The target was carbon monoxide dehydrogenase subunit G from a Chloroflexota bacterium.

Target sequence: MTARPLATVLSSGPDSGERRGPGVRIEGEHRFSLPRTTVWELLQDPDVIRQAVPGCKTFDEVAPDTYELTAQVGIGPVRGSFKGKVAMSHQQPETRYTLHAEGSGRPGSATGDAVIQLADDGDGTHLTFDADVTIRGAIGRVGGRLLTSSARGMARQFFESIERDAKAAAQEGAAT

Starting minibinder sequence: GPEPDFDDPETMIQVKIFLQLGLRKAGMPEEERKALRKEVRRMVKEGATPEEIKRLRDLYRDVKERLQQ

The two are predicted to dock like this:
Amino acid sequence: MTARPLATVLSSGPDSGERRGPGVRIEGEHRFSLPRTTVWELLQDPDVIRQAVPGCKTFDEVAPDTYELTAQVGIGPVRGSFKGKVAMSHQQPETRYTLHAEGSGRPGSATGDAVIQLADDGDGTHLTFDADVTIRGAIGRVGGRLLTSSARGMARQFFESIERDAKAAAQEGAAT
Amino acid sequence: GPEPDFDDPETMIQVKIFLQLGLRKAGMPEEERKALRKEVRRMVKEGATPEEIKRLRDLYRDVKERLQQ
Repeated sequence: MTARPLATVLSSGPDSGERRGPGVRIEGEHRFSLPRTTVWELLQDPDVIRQAVPGCKTFDEVAPDTYELTAQVGIGPVRGSFKGKVAMSHQQPETRYTLHAEGSGRPGSATGDAVIQLADDGDGTHLTFDADVTIRGAIGRVGGRLLTSSARGMARQFFESIERDAKAAAQEGAAT
Repeated sequence: GPEPDFDDPETMIQVKIFLQLGLRKAGMPEEERKALRKEVRRMVKEGATPEEIKRLRDLYRDVKERLQQ
């Protein structure tokens, strides 16, 4: 018996022989025109994260690297307010970390884990994310393709907002 | 040019981002930058005293001057 990562063992993905029911794999990438060290520091800053989360209403640190938030989210015809909990772990500085997220509201619930990785891309940074998400309730009935495209869109908005904030702050300081 | 409005919480977050970027370029150790982020976050959530605002403004000016040299 080879040693298997716990995340792989707990996954109920395609290797179960059953069609994937409540789970969705969401992966994507983003390129920042910012140094990798800068991107890493921004992603570790709760205020930066709060400002960048689409539809975010509240975002509070309740323990080290652990946050509770509320947000207004829409996926196709399904809209709603969600309360969530997010925890960062397994940080390898400037390189990668794991994100665990849980959320619930009237449209349904979601639980997931993501791996976020950073690499140099010239003078900028290439970010990849790979998440496994379990979704229940009305929001899960909109279908996997719409869920995936919506999640990627929200991720894009998140990363673009972080980059805009960083560039705006740098431009303000460099004026003169 | 006009200085940031340090009484505005959103502006204070932008000042924090500027200071993080500038102090890293100036070689300030990560642990000191983390302590600064924690202090500014407290000021945003709980409010800042006039003395705290003055210290933040003075630091902003110092970093801005150093980056322009």

All structures and effects described here were predicted by computation and judged at the binding interface, not measured.

The first design, K16F, was predicted to destabilize the complex. In the starting binder, K16 on helix 1 formed salt bridges with the target's D45 and D47. Phenylalanine has no charge to offer those carboxylates, and with it the binder could not be placed reliably on the target. This suggested that the acidic patch needed a complementary partner, so the starting design remained the current lead.

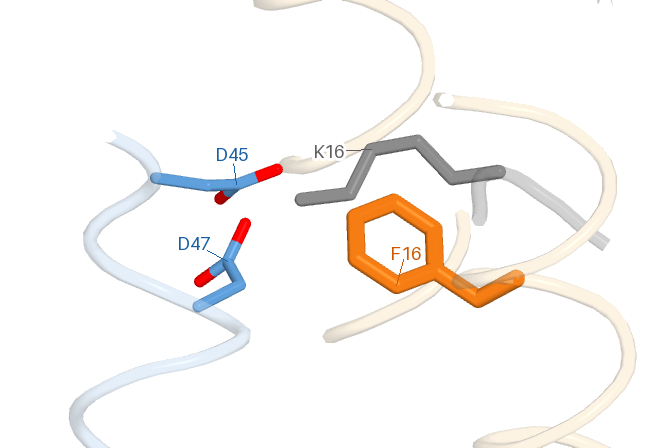
K16F beside target D45 and D47, with the old side chain in gray, the new one in orange and the target's residues in blue. These views use one predicted model apiece and draw its polar contacts as dashes; the text follows the consensus of the predictions, so the two can differ.

With L21E, also on helix 1, the modelled interaction got stronger. The leucine had rested against the target's T38 and A170, whereas the glutamate made a hydrogen bond to T38. Threonine carries a hydroxyl that leucine cannot engage, and satisfying it plausibly mattered more than the nonpolar contact with A170. This design became the current lead.

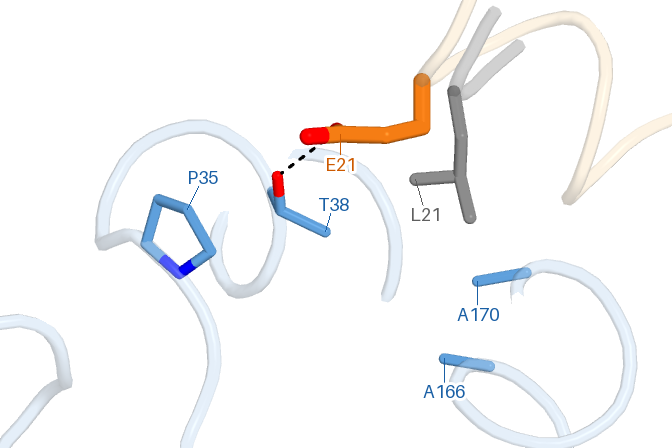
L21E with target P35, T38, A166 and A170.

Next came Y60W on helix 3, which left predicted binding essentially unchanged. The tyrosine had only grazed the target's E172, and the tryptophan found no consistent partner. Nearby, binder K64 lost its hydrogen bond and packing with target T176, apparently at little cost. The larger ring brought no advantage and was not kept.

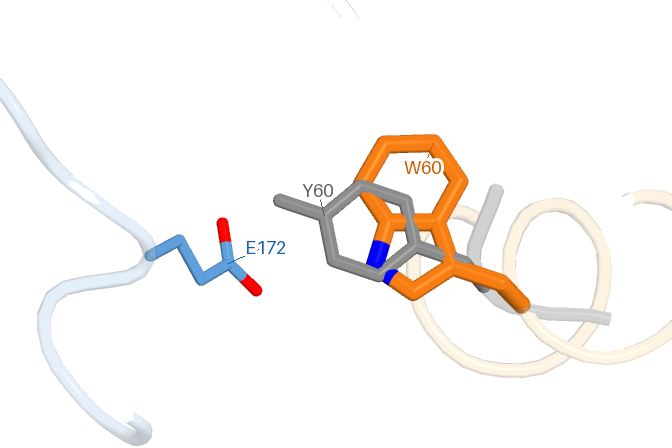
Y60W near target E172.

K16S+Q20P was strongly disfavored by the calculation. Binder K16 had been paired with the target's D45 and D47, while Q20 had only brushed the target's E41. After the substitutions, no dependable bound arrangement emerged. Serine is short and uncharged, and proline within helix 1 would remove a backbone hydrogen bond and could bend the helix. Either might have done the damage, and the current lead stayed as it was.

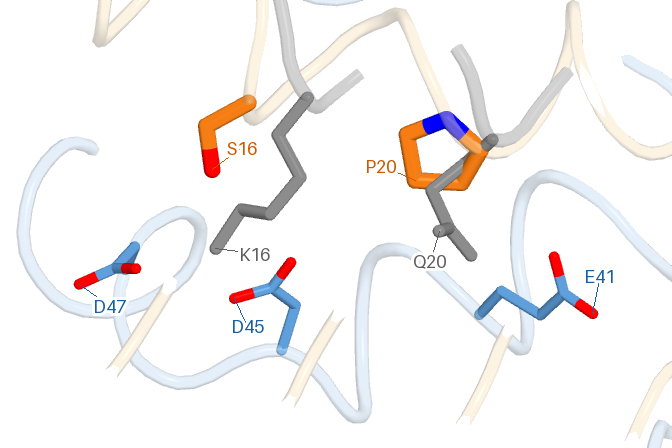
K16S+Q20P laid onto the earlier design's pose, with target E41, D45 and D47.

The pair Q14W+Q68L was computed to be unfavorable. Both glutamines had made only glancing contacts, Q14 on helix 1 with the target's A169 and E172, and Q68 at the end of helix 3 with its T176. More hydrophobic side chains might have extended those contacts, but the model no longer settled on a binding mode. The slight original contacts did not explain the loss, and the pair was dropped.

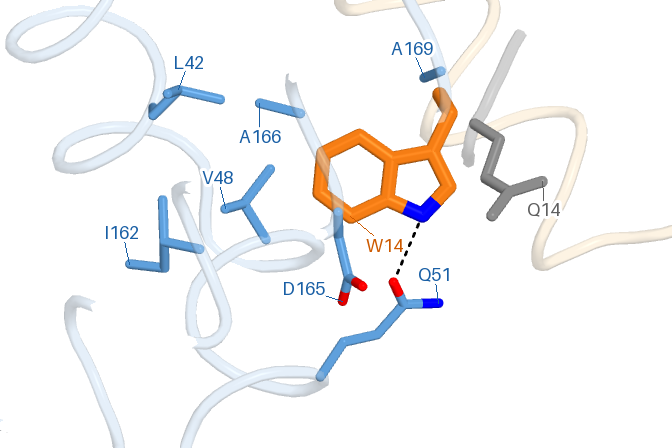
Q14W with target L42, V48, Q51, I162, D165, A166 and A169.

I13V+K64N was predicted to diminish binding. On helix 1, I13 had lain against the target's D47 and Q51. On helix 3, K64 had reached the target's G173 and T176 and hydrogen bonded to the latter. Both substitutions shortened a side chain, and the binder's placement became uncertain. Lost reach was a reasonable explanation, although it could not be pinned on either position, and neither change was retained.

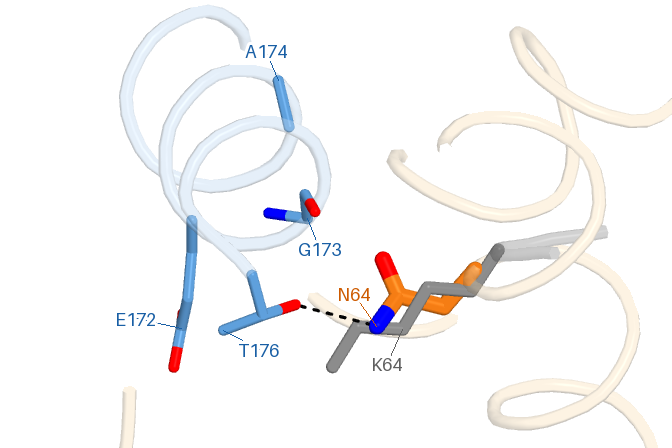
K64N with target E172, G173, A174 and T176.

For R33K, on helix 2, the modelled interaction got much weaker. The arginine had formed a salt bridge with the target's E41, and the lysine variant gave no trustworthy complex even though it kept the positive charge. Arginine reaches farther, and its flat guanidinium group can engage both oxygens of a carboxylate. That geometry seemed to matter here, so R33 stayed.

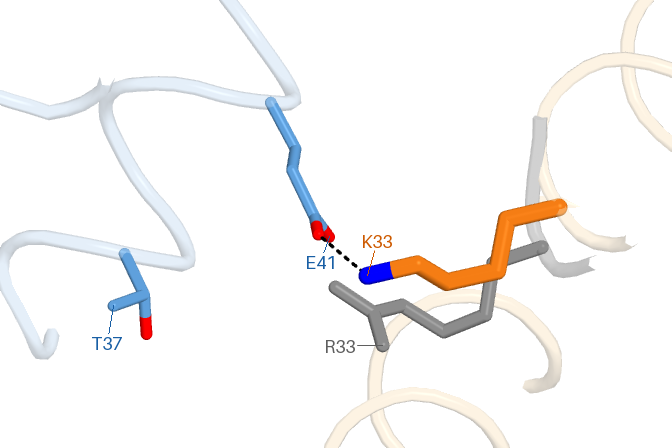
R33K with target T37 and E41.

Farther along helix 2, R41H was predicted to stabilize the complex greatly. The arginine had packed against the target's P46 and D47 and formed a salt bridge with its E61. Histidine preserved the packing, gave up the salt bridge and added a hydrogen bond to D47. A compact ring with few ways to flex may have suited this spot better than a long chain reaching for an exposed charge. The current lead now carried L21E+R41H.

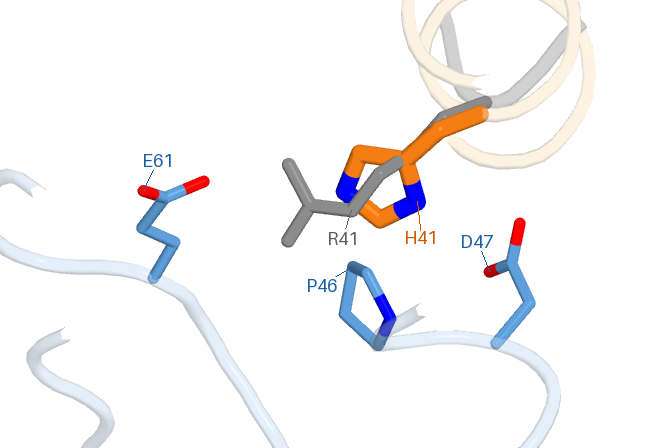
R41H with target P46, D47 and E61.

E10R+F18M was favored by the calculation. Binder E10 had made a salt bridge with target R50 and a hydrogen bond to Q51, while the new arginine kept only a faint contact with Q51. At position 18 on helix 1, phenylalanine had touched the target's G173, and methionine covered both A169 and G173. Elsewhere, binder P4 and Y60 came to rest on target E172, with Y60 also hydrogen bonding to it, while binder K64 lost its hydrogen bond to T176.

A flexible methionine may have let the binder settle closer to these small target residues, and arginine may have suited the generally acidic surface. Neither substitution was tested alone, so the credit belonged to the pair, and both entered the current lead.

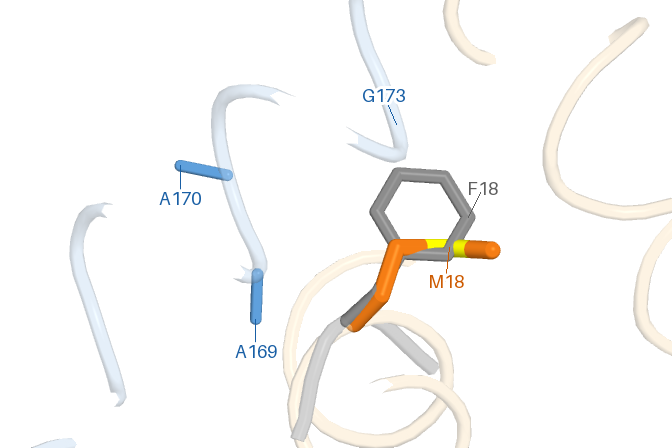
F18M with target A169, A170 and G173.

The charge reversal R24E was computed to be highly unfavorable. On helix 1, the arginine had packed against the target's T37, which the glutamate scarcely reached. Binder I17 gained a contact with target D165, but the hydrogen bonds from binder E21 to T38 and from K64 to the A175 backbone disappeared, as did the contact of P4 with E172. Placing another negative charge near the binder's own E21 and the target's E41 may have shifted the whole interface. The arginine was retained.

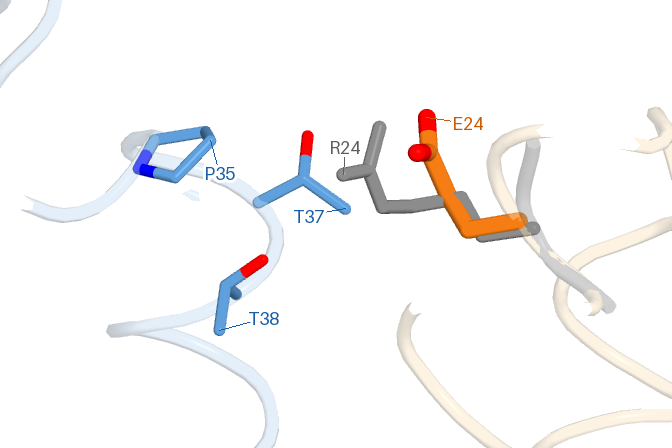
R24E with target P35, T37 and T38.

Q14F+I17A was predicted to diminish binding sharply. In the current lead, Q14 lay against the target's A169, and I17 sat in a hydrophobic patch made by the target's L42, V48 and A169. The variant could not be positioned with any confidence. Alanine would leave much of that patch uncovered, and a ring at position 14 might have crowded its edge. The two effects could not be separated, and both substitutions were discarded.

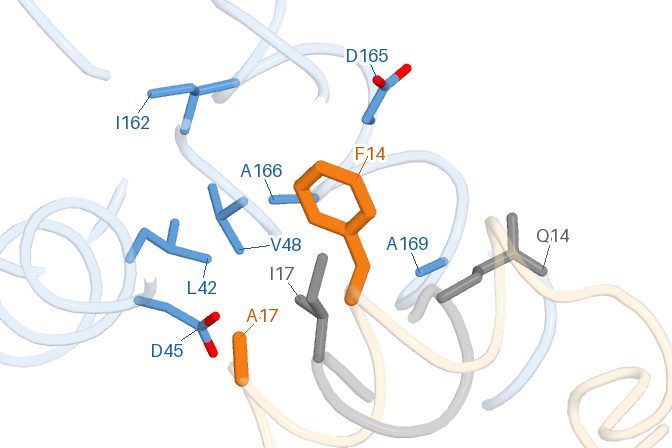
Q14F+I17A with target L42, D45, V48, I162, D165, A166 and A169.

Y60W was then tried on the updated lead, and this time the modelled interaction got weaker. The tyrosine now packed on the target's E172 and hydrogen bonded to it, whereas tryptophan, lacking that hydroxyl, made only marginal contact. The binder also lost the salt bridge from K64 to E172, along with the packing of P4 on E172 and Q14 on A169. A substitution that had been neutral earlier probably became costly because the tyrosine had since acquired a role, and Y60 stayed.

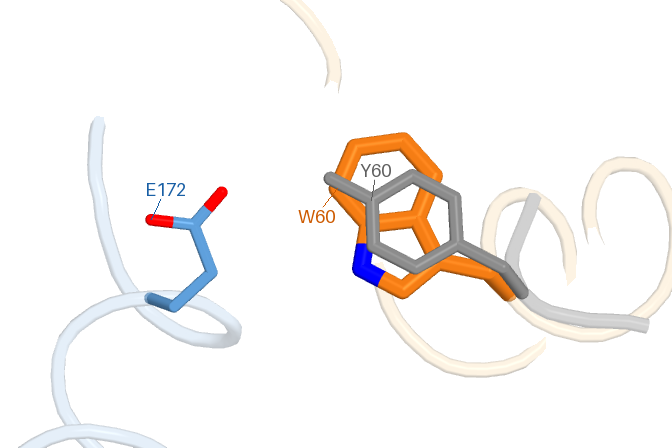
Y60W beside target E172.

The calculation strongly disfavored K16N+E21I. Asparagine at position 16 hardly met the target's D45, and the lysine's salt bridges with D45 and D47 were gone. Isoleucine at position 21 packed on the target's T38 and A170, much as the original leucine had, but could not make the glutamate's hydrogen bond. Binder P4 and Q14 also lost their hold on target E172 and A169. Each substitution removed a polar anchor, so both may have contributed, and the current lead was unchanged.

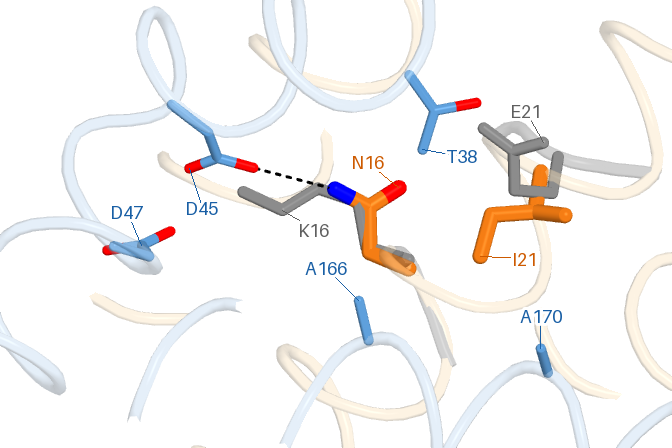
K16N+E21I with target T38, D45, D47, A166 and A170.

On its own, E21V was predicted to destabilize the complex severely. Glutamate had both packed against the target's T38 and hydrogen bonded to it, while the short valine only skimmed T38 and A170. New contacts formed from binder I17, R24 and K64 to target D165, P35 and T176, respectively. However, binder P4 and Y60 no longer packed on E172, nor Q14 on A169. Taken with the leucine and isoleucine results, this suggested that position 21 needed both reach and a hydrogen bond acceptor, and E21 was kept.

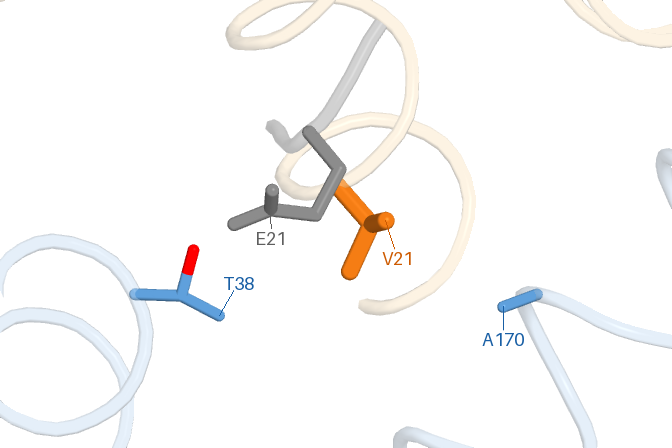
E21V with target T38 and A170.

With K16R, the modelled interaction got far weaker. Lysine had bridged the target's D45 and D47, and arginine, despite its matching charge, yielded no reliable bound structure. Since every replacement tried here had fared worse, alone or in a pair, the site appeared to need lysine's slim shape as well as its charge. The substitution was not carried forward.

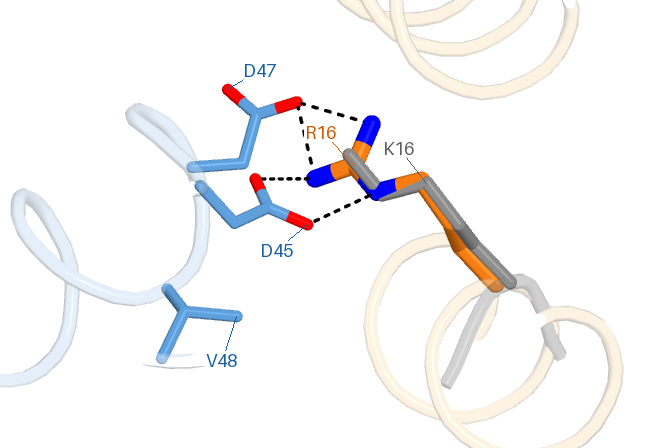
K16R with target D45, D47 and V48.

The best design overall therefore carried E10R+F18M+L21E+R41H. It was predicted to bind much more strongly than the starting binder, and its interface was modelled with confidence.

Final minibinder sequence: GPEPDFDDPRTMIQVKIMLQEGLRKAGMPEEERKALRKEVHRMVKEGATPEEIKRLRDLYRDVKERLQQ

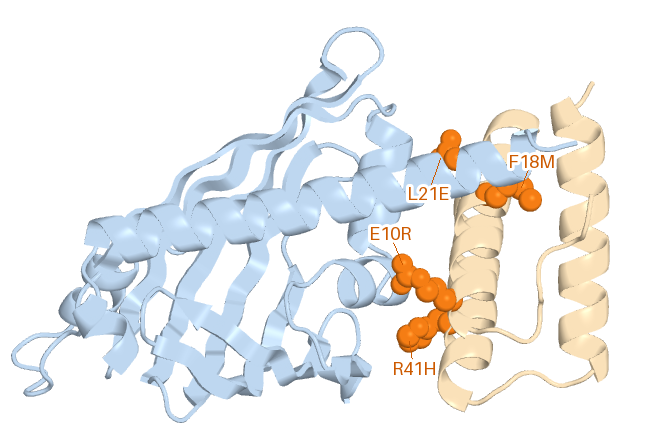
The whole final complex, with the target in pale blue, the binder in pale orange and the side chains that differ from the start as orange spheres.

For this target, the predictions favored a small hydrophobic center surrounded by closely matched polar partners. On binder helix 1, that meant a substantial aliphatic side chain, I17, on the target's L42, V48 and A169, with I13 against D47 and Q51. Around these, the calculation preferred lysine at binder position 16 for target D45 and D47, glutamate at 21 for T38, and arginine at 24 beside T37. Methionine at 18, over target A169 and G173, was supported only together with arginine at 10.

On helix 2, the predictions favored arginine at binder position 33 for target E41, and histidine at 41 to pack on P46 and hydrogen bond to D47. On helix 3, they favored tyrosine at 60 for target E172, with K64 alongside. They argued against hydrophobic replacements at 16 or 21, a negative charge at 24, and exchanging lysine and arginine at 16 or 33. With less certainty, because these were tested only in pairs, they also discouraged large rings at 14, shorter side chains at 13, 17 or 64, and proline within helix 1.